Side-chain swaps in a minibinder for TsaE

The starting design is a 64-residue minibinder modelled against TsaE, a tRNA threonylcarbamoyladenosine biosynthesis protein from Bacteroidota. Every binding outcome and structure here comes from computation, and none has been measured.

Target sequence: MNITVNNLQELDTAARQILSNFPNDRIFLLYGDMGAGKTTLVNSFCRVLEVPDSTSSPTFSIVNEYSSPHGPIYHFDFYRLKHEEEALDMGYEDYFYTDAYCFVEWPEKISNLLPEKSRRITLTVVSPSSRTILVK

Starting design: LEEIIKKYGKKQENMVDWYNDTLRKYKKADPGLKELLARLMERIAKKMPQNAKNMIEALREAMQ

This is the structural model for those sequences.
């Protein structure tokens, strides 16, 4: 699945399209360089999933929980992780078992600990206002 | 009720699949990574019902 987006409205449309095309997936791994729009795409997913408030990357914890009409949603940011065992220490696997949506930034920080049943999303910058979204 | 039972069963299948994927990585891993993956497998196993634990134990014995 390959999507080109040129603005924030198209990003929300892309998020809806991704969720509808992969209705059995819950763990979404977001790859891309710093500033590629990973956190912005998580915000788009949260809007599609009817989260009532704006979301942001976790600041003091690796994971934030958001409320939705269909249960909790978890947003992970592993950017600050130094070692993979830190994810085990914080109990990341407990969130993945819940069957809740999990949106994971910097999943390469725990590449050995990722379940095979996960959806990979890669954001690539095309221009200052444009991104490509590759879903595998 | 049947939807809940089906959903619970699918969650168990996902946990077993994750355990087996981790086991495959464990068999190929260097000693440091083996320890990390063993920790993950033990945590996954703790979350499983007894029938899934029996299946995991059989796999662990086959690894020896």
């Amino acid at each position: 699945m390959n999507i080109t987006v040129n603005n924030l409205q198209e990003l929300d449309t892309a998020a809806r399209q991704i969720l509808s095309n992969f209705p059995n997936d819950r763990i979404f791994l977001l790859y891309g360089d710093m500033g590629a729009g990973k956190t912005t795409l998580v915000n788009s997913f949260c809007r599609v999933l009817e989260v009532p408030d704006s979301t942001s990357s976790p600041t003091f914890s690796i994971v934030n929980e958001y409320s939705s009409p269909h249960g909790p949603i978890y947003h992970f940011d592993f950017y600050r992780l130094k070692h993979e065992e830190e994810a085990l220490d914080m109990g990341y696997e407990d969130y993945f078992y819940t069957d809740a949506y999990c949106f994971v930034e910097w999943p390469e920080k725990i590449s050995n600990l990722l379940p095979e049943k996960s959806r990979r999303i890669t954001l690539t910058v095309v221009s200052p206002s444009s991104r490509t979204i590759l879903v595998k | 009720l049947e939807e809940i039972i089906k959903k619970y069963g699918k969650k168990q299948e996902n946990m077993v699949d994750w355990y087996n994927d981790t086991l495959r990585k464990y068999k190929k891993a260097d000693p440091g990574l083996k320890e990390l993956l063993a920790r993950l497998m033990e945590r996954i196993a703790k979350k499983m019902p007894q029938n899934a634990k029996n299946m995991i134990e059989a796999l662990r014995e086959a690894m020896q």

The binder lays two helices across a site where hydrophobic residues mix with acidic ones. From helix 1, W18 sits among target Y92, E93, F96 and P115, while K11 and M15 rest against target Y97. From helix 2, L36 and L40 meet target L88 and L113, and R39, R43 and K47 form salt bridges with target D89, E93 and D94, respectively. Each trial alters the current lead, initially this design, and is compared with it.

Trial 1. Q: What happens with K10R in helix 1 and K47R in helix 2? A: Predicted binding is essentially unchanged, and neither swap is kept. Binder R47 reproduces the lysine's salt bridge with target D94 and its contact with Y97, as suits an exchange that preserves positive charge. Binder R10 reaches target N24, where K10 has no steady partner, but the pair brings no evident benefit.

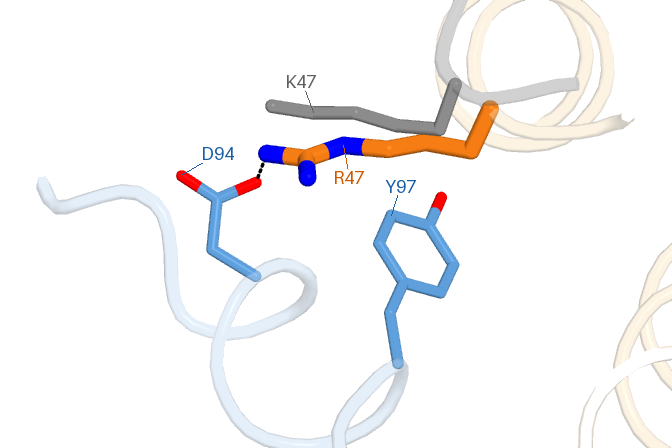
Binder swap K47R beside target D94 and Y97, with the old side chain in gray, the new one in orange and target residues in blue. Here and below, any dashes link polar atoms that lie close in one sampled model; the description keeps to bonds found in a majority of the models.

Trial 2. Q: How does R43M, in helix 2, fare? A: It is predicted to weaken binding greatly and is dropped. Binder R43 lies against target L88 and E93, donating a hydrogen bond to the L88 backbone and forming a salt bridge with E93. Methionine can supply neither polar interaction, which probably explains the loss. The variant cannot be placed reliably on the target, so its own contacts are unknown.

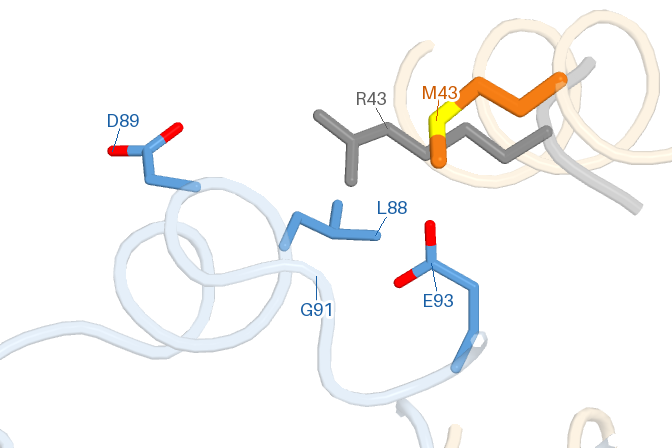
Binder swap R43M, laid onto the earlier design's pose, with target L88, D89, G91 and E93.

Trial 3. Q: What follows from K11Q in helix 1 together with A38G in helix 2? A: The variant is a far better predicted binder and becomes the current lead. Where binder K11 leans on target Y97, Q11 touches target T98 and hydrogen-bonds to its backbone. Nearby, binder N14 gains hydrogen bonds to the target's Y97 backbone and D99, and binder K10 also meets D99. Position 38 has no steady target contact before or after. A neutral amide may suit this stretch of backbone, but the credit cannot be divided between the swaps.

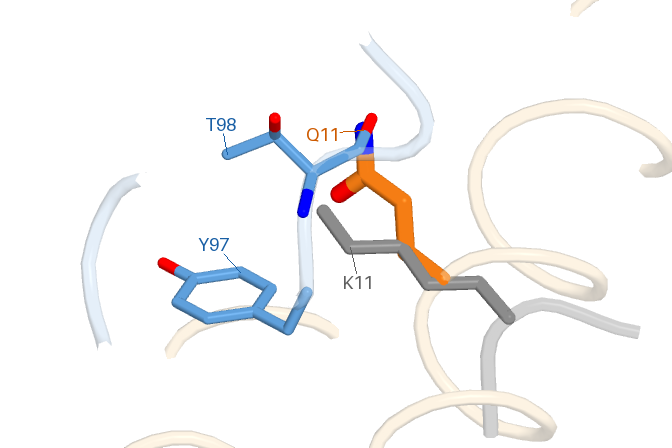
Binder swap K11Q with target Y97 and T98.

Trial 4. Q: What is the effect of L36A in helix 2? A: The swap is computed to be unfavorable, so leucine stays. Binder L36 spans target E84, E85, L88 and L113, whereas alanine reaches only E85. The shorter side chain likely leaves the target's leucines less well covered. Binder Q11 also loses its hydrogen bond to the target T98 backbone.

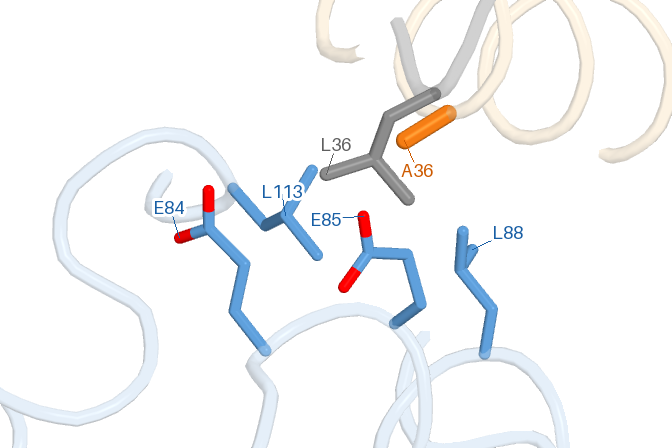
Binder swap L36A with target E84, E85, L88 and L113.

Trial 5. Q: How does the design respond to M15L in helix 1? A: This swap is predicted to strengthen binding and is carried forward. Both side chains rest against target Y97. Binder N14 now leans on that tyrosine too, while binder K25 loses its hydrogen bond to the target N112 backbone and binder L36 loses touch with target L88. These mixed changes do not clearly explain the gain, though the less flexible leucine may offer the ring a steadier hydrophobic surface.

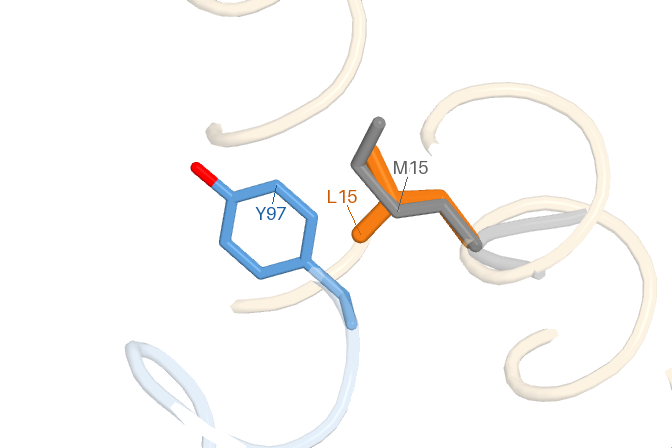
Binder swap M15L with target Y97.

Trial 6. Q: What comes of pairing Q11R and K25R, both in helix 1? A: The pair is computed to be about neutral, and the current lead stands. Binder R11 forms a salt bridge with target D99 and hydrogen-bonds to the backbone of Y97 in place of T98. Binder R25 keeps the lysine's bond to the target L114 backbone and also bonds to that of N112. Among other shifts, binder K7 pairs with target D99, while binder N14 loses its bond to target Y97. Gains and losses may simply cancel.

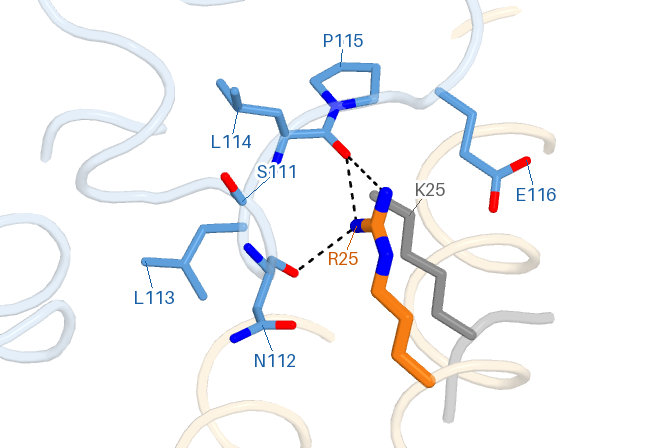
Binder swap K25R with the target stretch from S111 to E116.

Trial 7. Q: What does L36Y do in helix 2? A: It gives a poorer predicted binder and is set aside. In the current lead, binder L36 touches target E84, E85 and L113, but tyrosine retains only E85. Binder L40 also parts from target L113, and binder Q11 loses its backbone bond to target T98. The larger residue thus covers less of the site, suggesting that its flat ring fits awkwardly.

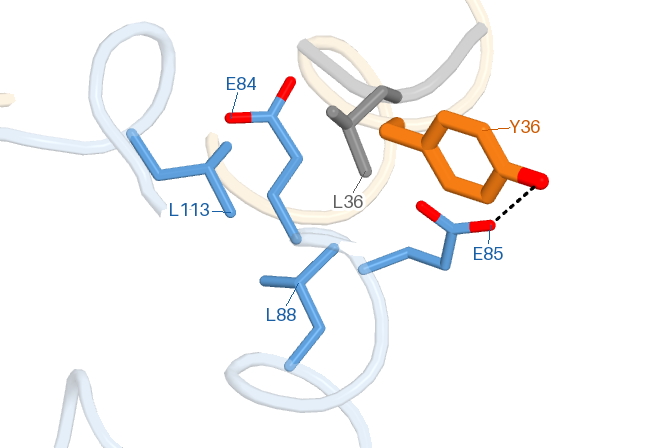
Binder swap L36Y with target E84, E85, L88 and L113.

Trial 8. Q: Where does R24G, in helix 1, leave the design? A: Predicted binding stays about level, and the swap is not adopted. The salt bridge from binder R24 to target E116 disappears, and glycine makes no lasting contact, although binder L36 regains target L88. The bridge appears to contribute little, as is common when water competes for charged groups.

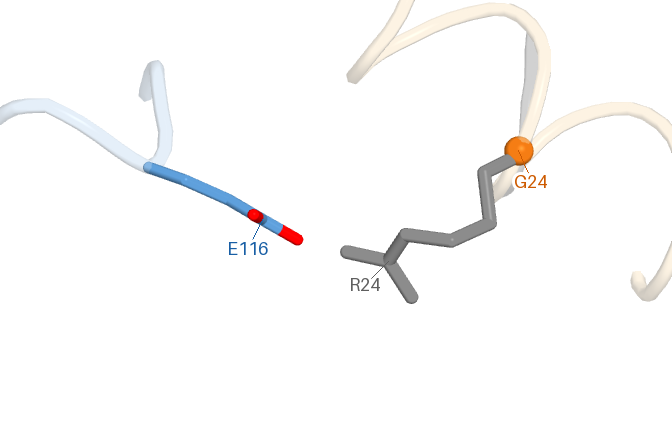
Binder swap R24G with target E116.

Trial 9. Q: What is the result of W18V in helix 1? A: It is computed to be strongly unfavorable, and tryptophan is retained. The broad ring system of binder W18 contacts target Y92, E93, F96 and P115, while valine reaches none of these and touches Y97 instead. Binder Q11 loses its bond to target T98, and binder I44 comes against target E93 and Y97. The interface seems to shift around a space that valine is too small to fill.

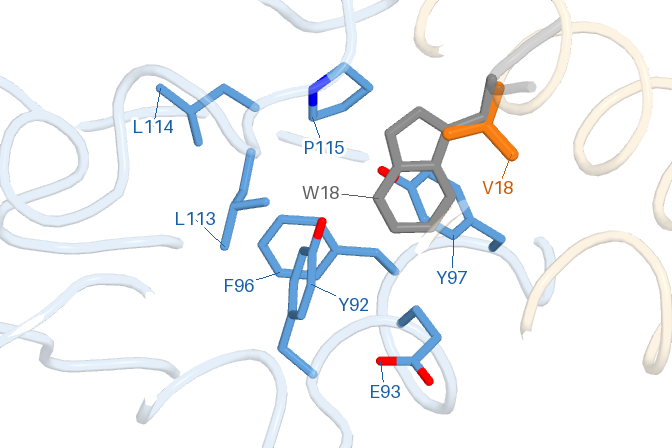
Binder swap W18V with target residues including Y92, E93, F96, Y97 and P115.

Trial 10. Q: How does D21R, in helix 1, compare with the current lead? A: It is a far poorer predicted binder and is discarded. Binder D21 sits near the like charge of target E116 but also hydrogen-bonds to that residue's backbone. Arginine gains a salt bridge with E116 and gives up the backbone bond. Binder R24 loses its own bridge to E116, and binder N14 its bond to target D99. Since trial 8 shows the R24 bridge to be dispensable, a likelier cause is that aspartate can accept a hydrogen bond from a backbone NH and arginine's side chain cannot.

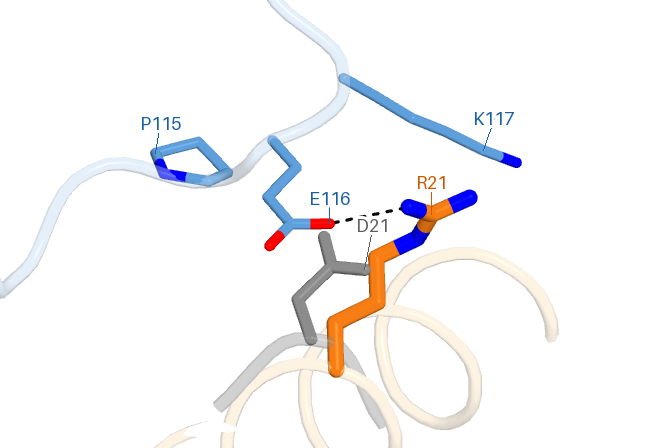
Binder swap D21R with target P115, E116 and K117.

Trial 11. Q: What happens when helix 2 carries L36F? A: The swap is predicted to weaken binding sharply and is not kept. Phenylalanine preserves the leucine's contacts with target E84, E85 and L113 and adds L88, while binder Q11 loses its backbone bond to target T98. The contacts alone do not explain so large a drop. Taken with alanine and tyrosine, the result suggests that this position prefers leucine's size and branched shape.

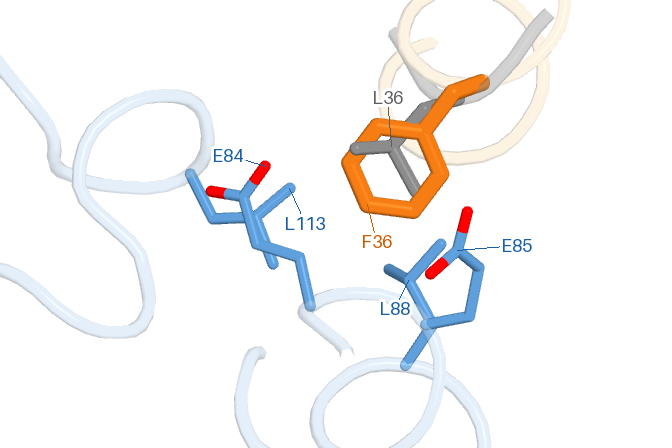
Binder swap L36F with target E84, E85, L88 and L113.

Trial 12. Q: How does Q11Y, in helix 1, turn out? A: It makes no appreciable difference to predicted binding, so glutamine remains. Binder Y11 still meets target Y97 and T98, keeps the T98 backbone bond and adds a hydrogen bond to D99. Binder K7 and D17 gain salt bridges with target D99 and K117, respectively, but binder N14 loses its bonds to target Y97 and D99. One polar network apparently replaces another of similar worth.

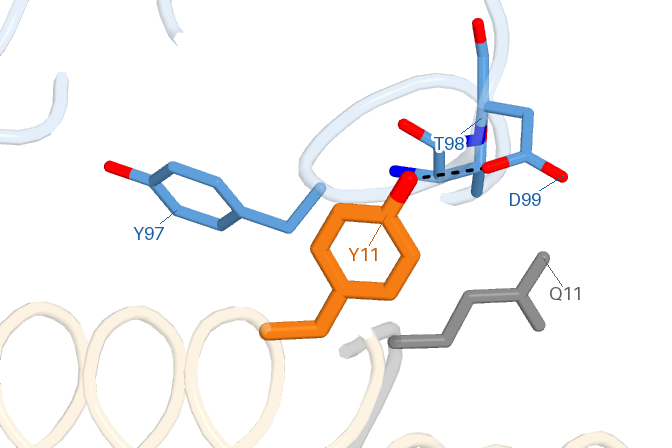
Binder swap Q11Y with target Y97, T98 and D99.

Trial 13. Q: What does R24N bring to helix 1? A: The swap is computed to be roughly neutral, leaving the current lead in place. Asparagine gives up the salt bridge with target E116 and finds no steady partner. Elsewhere, binder K25 gains a backbone bond to target N112 as binder Q11 loses its bond to target T98. Like glycine, asparagine suggests that little depends on this arginine.

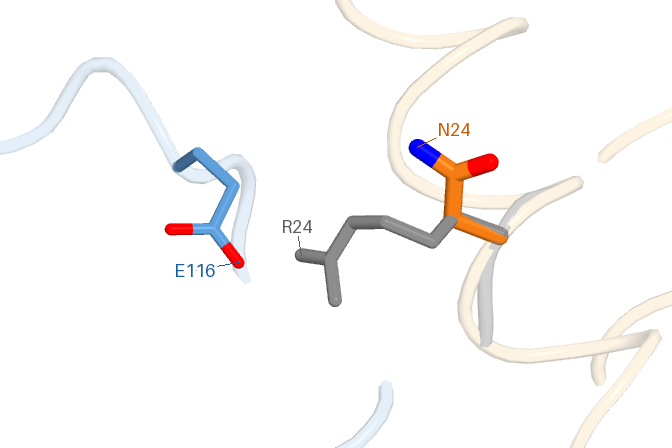
Binder swap R24N with target E116.

Trial 14. Q: What is the outcome of L40W in helix 2? A: A much poorer predicted binder results, and leucine is kept. Binder L40 nestles against target L88, Y92 and L113. Tryptophan holds those contacts, reaches E93 and hydrogen-bonds to the L113 backbone. Despite further gains nearby, binder Q11 and N14 lose their hydrogen bonds to target T98 and D99, respectively. The bulky ring may alter how the helices sit, improving local contact at the expense of the overall fit.

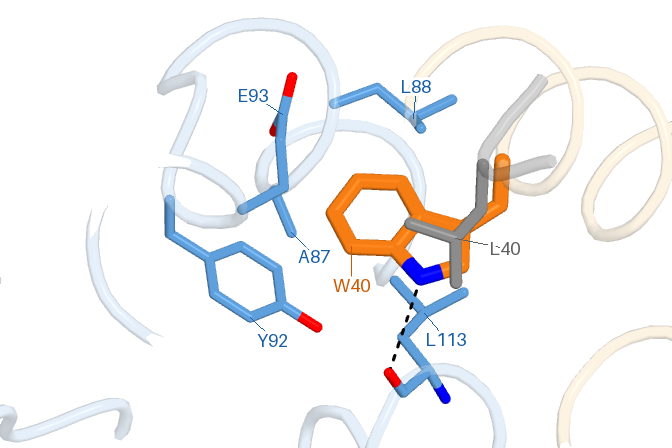
Binder swap L40W with target A87, L88, Y92, E93 and L113.

Trial 15. Q: How does L40M fare at the same position? A: It is predicted to weaken binding and is left behind. Methionine touches target L88, Y92 and L113 just as leucine does, and binder K25 gains a backbone bond to target N112, so the contacts offer no explanation. Possibly the more flexible chain costs more to hold in place.

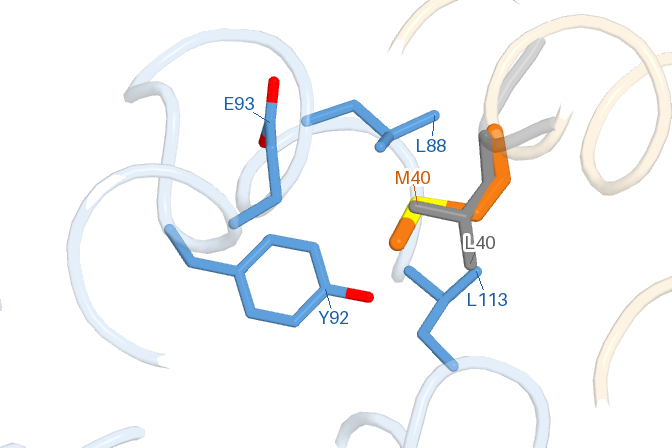
Binder swap L40M with target L88, Y92, E93 and L113.

Trial 16. Q: What follows from I44L in helix 2? A: The swap is computed to be favorable and joins the current lead. Binder I44 has no steady target contact, and leucine only grazes target E93. Binder L36 regains target L88, while binder L40 loses target L113. Direct contact hardly accounts for the gain. Leucine generally suits a helix better than the beta-branched isoleucine, so the benefit may lie in the binder's own structure.

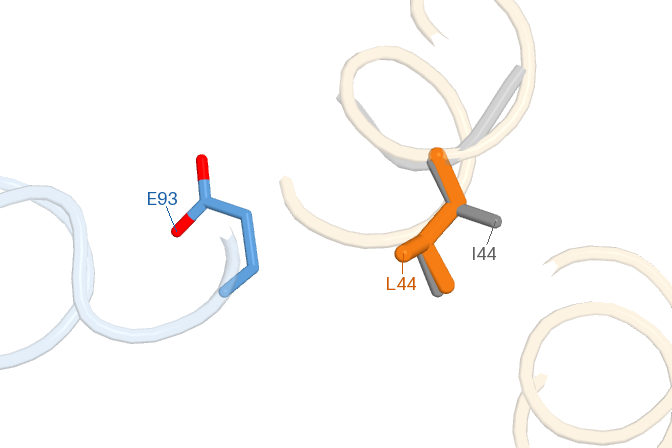
Binder swap I44L with target E93.

Trial 17. Q: What do K25Q in helix 1 and L40Y in helix 2 do together? A: They are predicted to weaken binding greatly, and neither is adopted. In the current lead, binder K25 hydrogen-bonds to the backbone of target N112 and L114, and binder L40 rests against target L88 and Y92. No dependable bound arrangement emerges for the variant, so its contacts cannot be described. Trial 14 makes an aromatic ring at position 40 a plausible cause, but K25Q may also contribute.

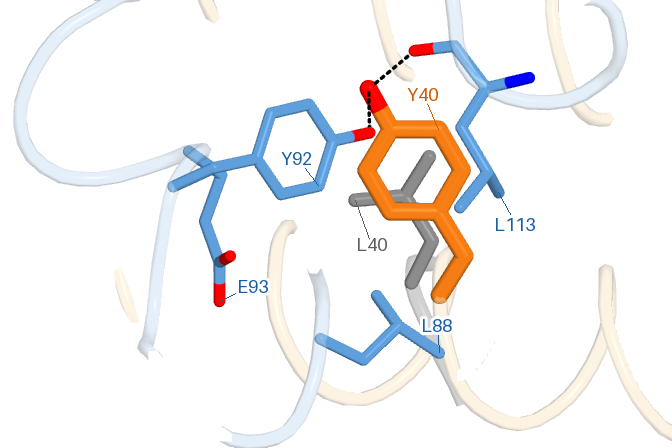
Binder swap L40Y with target L88, Y92, E93 and L113.

Trial 18. Q: What is the effect of Q11R with L15M, both in helix 1? A: The combination is computed to be unfavorable and is not carried forward. Binder R11 keeps touching target T98 and forms a salt bridge with D99, but lacks the glutamine's backbone bond. Binder M15 only brushes target Y97, and binder N14 loses its hydrogen bonds to target Y97 and D99. Undoing the swap from trial 5 plausibly contributes, although this trial does not separate the two effects.

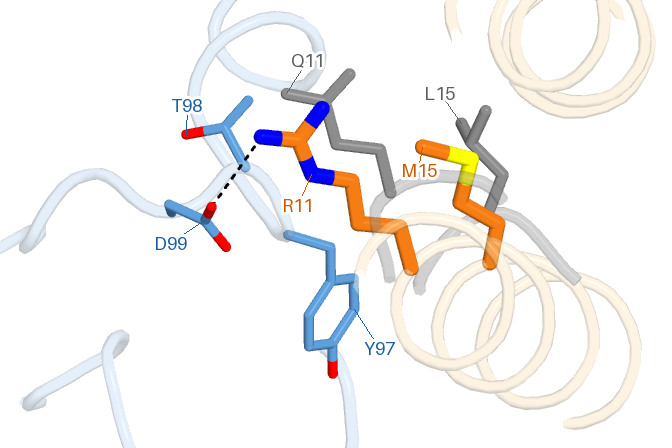
Binder swaps Q11R and L15M with target Y97, T98 and D99.

The best design overall is the lead from trial 16, carrying K11Q, M15L, A38G and I44L. It is a far better predicted binder than the start, and its interface is modelled with confidence.

Final design: LEEIIKKYGKQQENLVDWYNDTLRKYKKADPGLKELLGRLMERLAKKMPQNAKNMIEALREAMQ

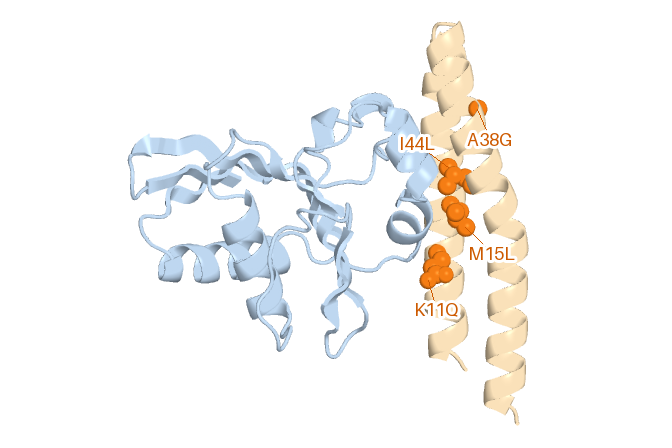
The whole final complex, with the target in pale blue, the binder in pale orange and the side chains that differ from the start as orange spheres.

Against this target, the predictions favor a closely fitted hydrophobic center. That means tryptophan at binder position 18 against target Y92, F96 and P115, leucines at binder positions 36 and 40 over the patch around target L88, and leucine at binder position 15 beside target Y97. Leucine is also preferred to isoleucine at binder position 44, despite little direct contact.

Around that center, they favor polar side chains that reach the target's backbone: binder R43 at target L88, with its salt bridge to target E93, and binder D21 at target E116. Binder Q11 is favorable in company with G38, though tyrosine serves about equally at position 11, and binder position 24 tolerates losing its charge. The predictions argue against shrinking binder W18 or L36, putting aromatic rings at 36 or 40, using methionine at 40 or 43, and trading the backbone bond of D21 for an apparently better charge match.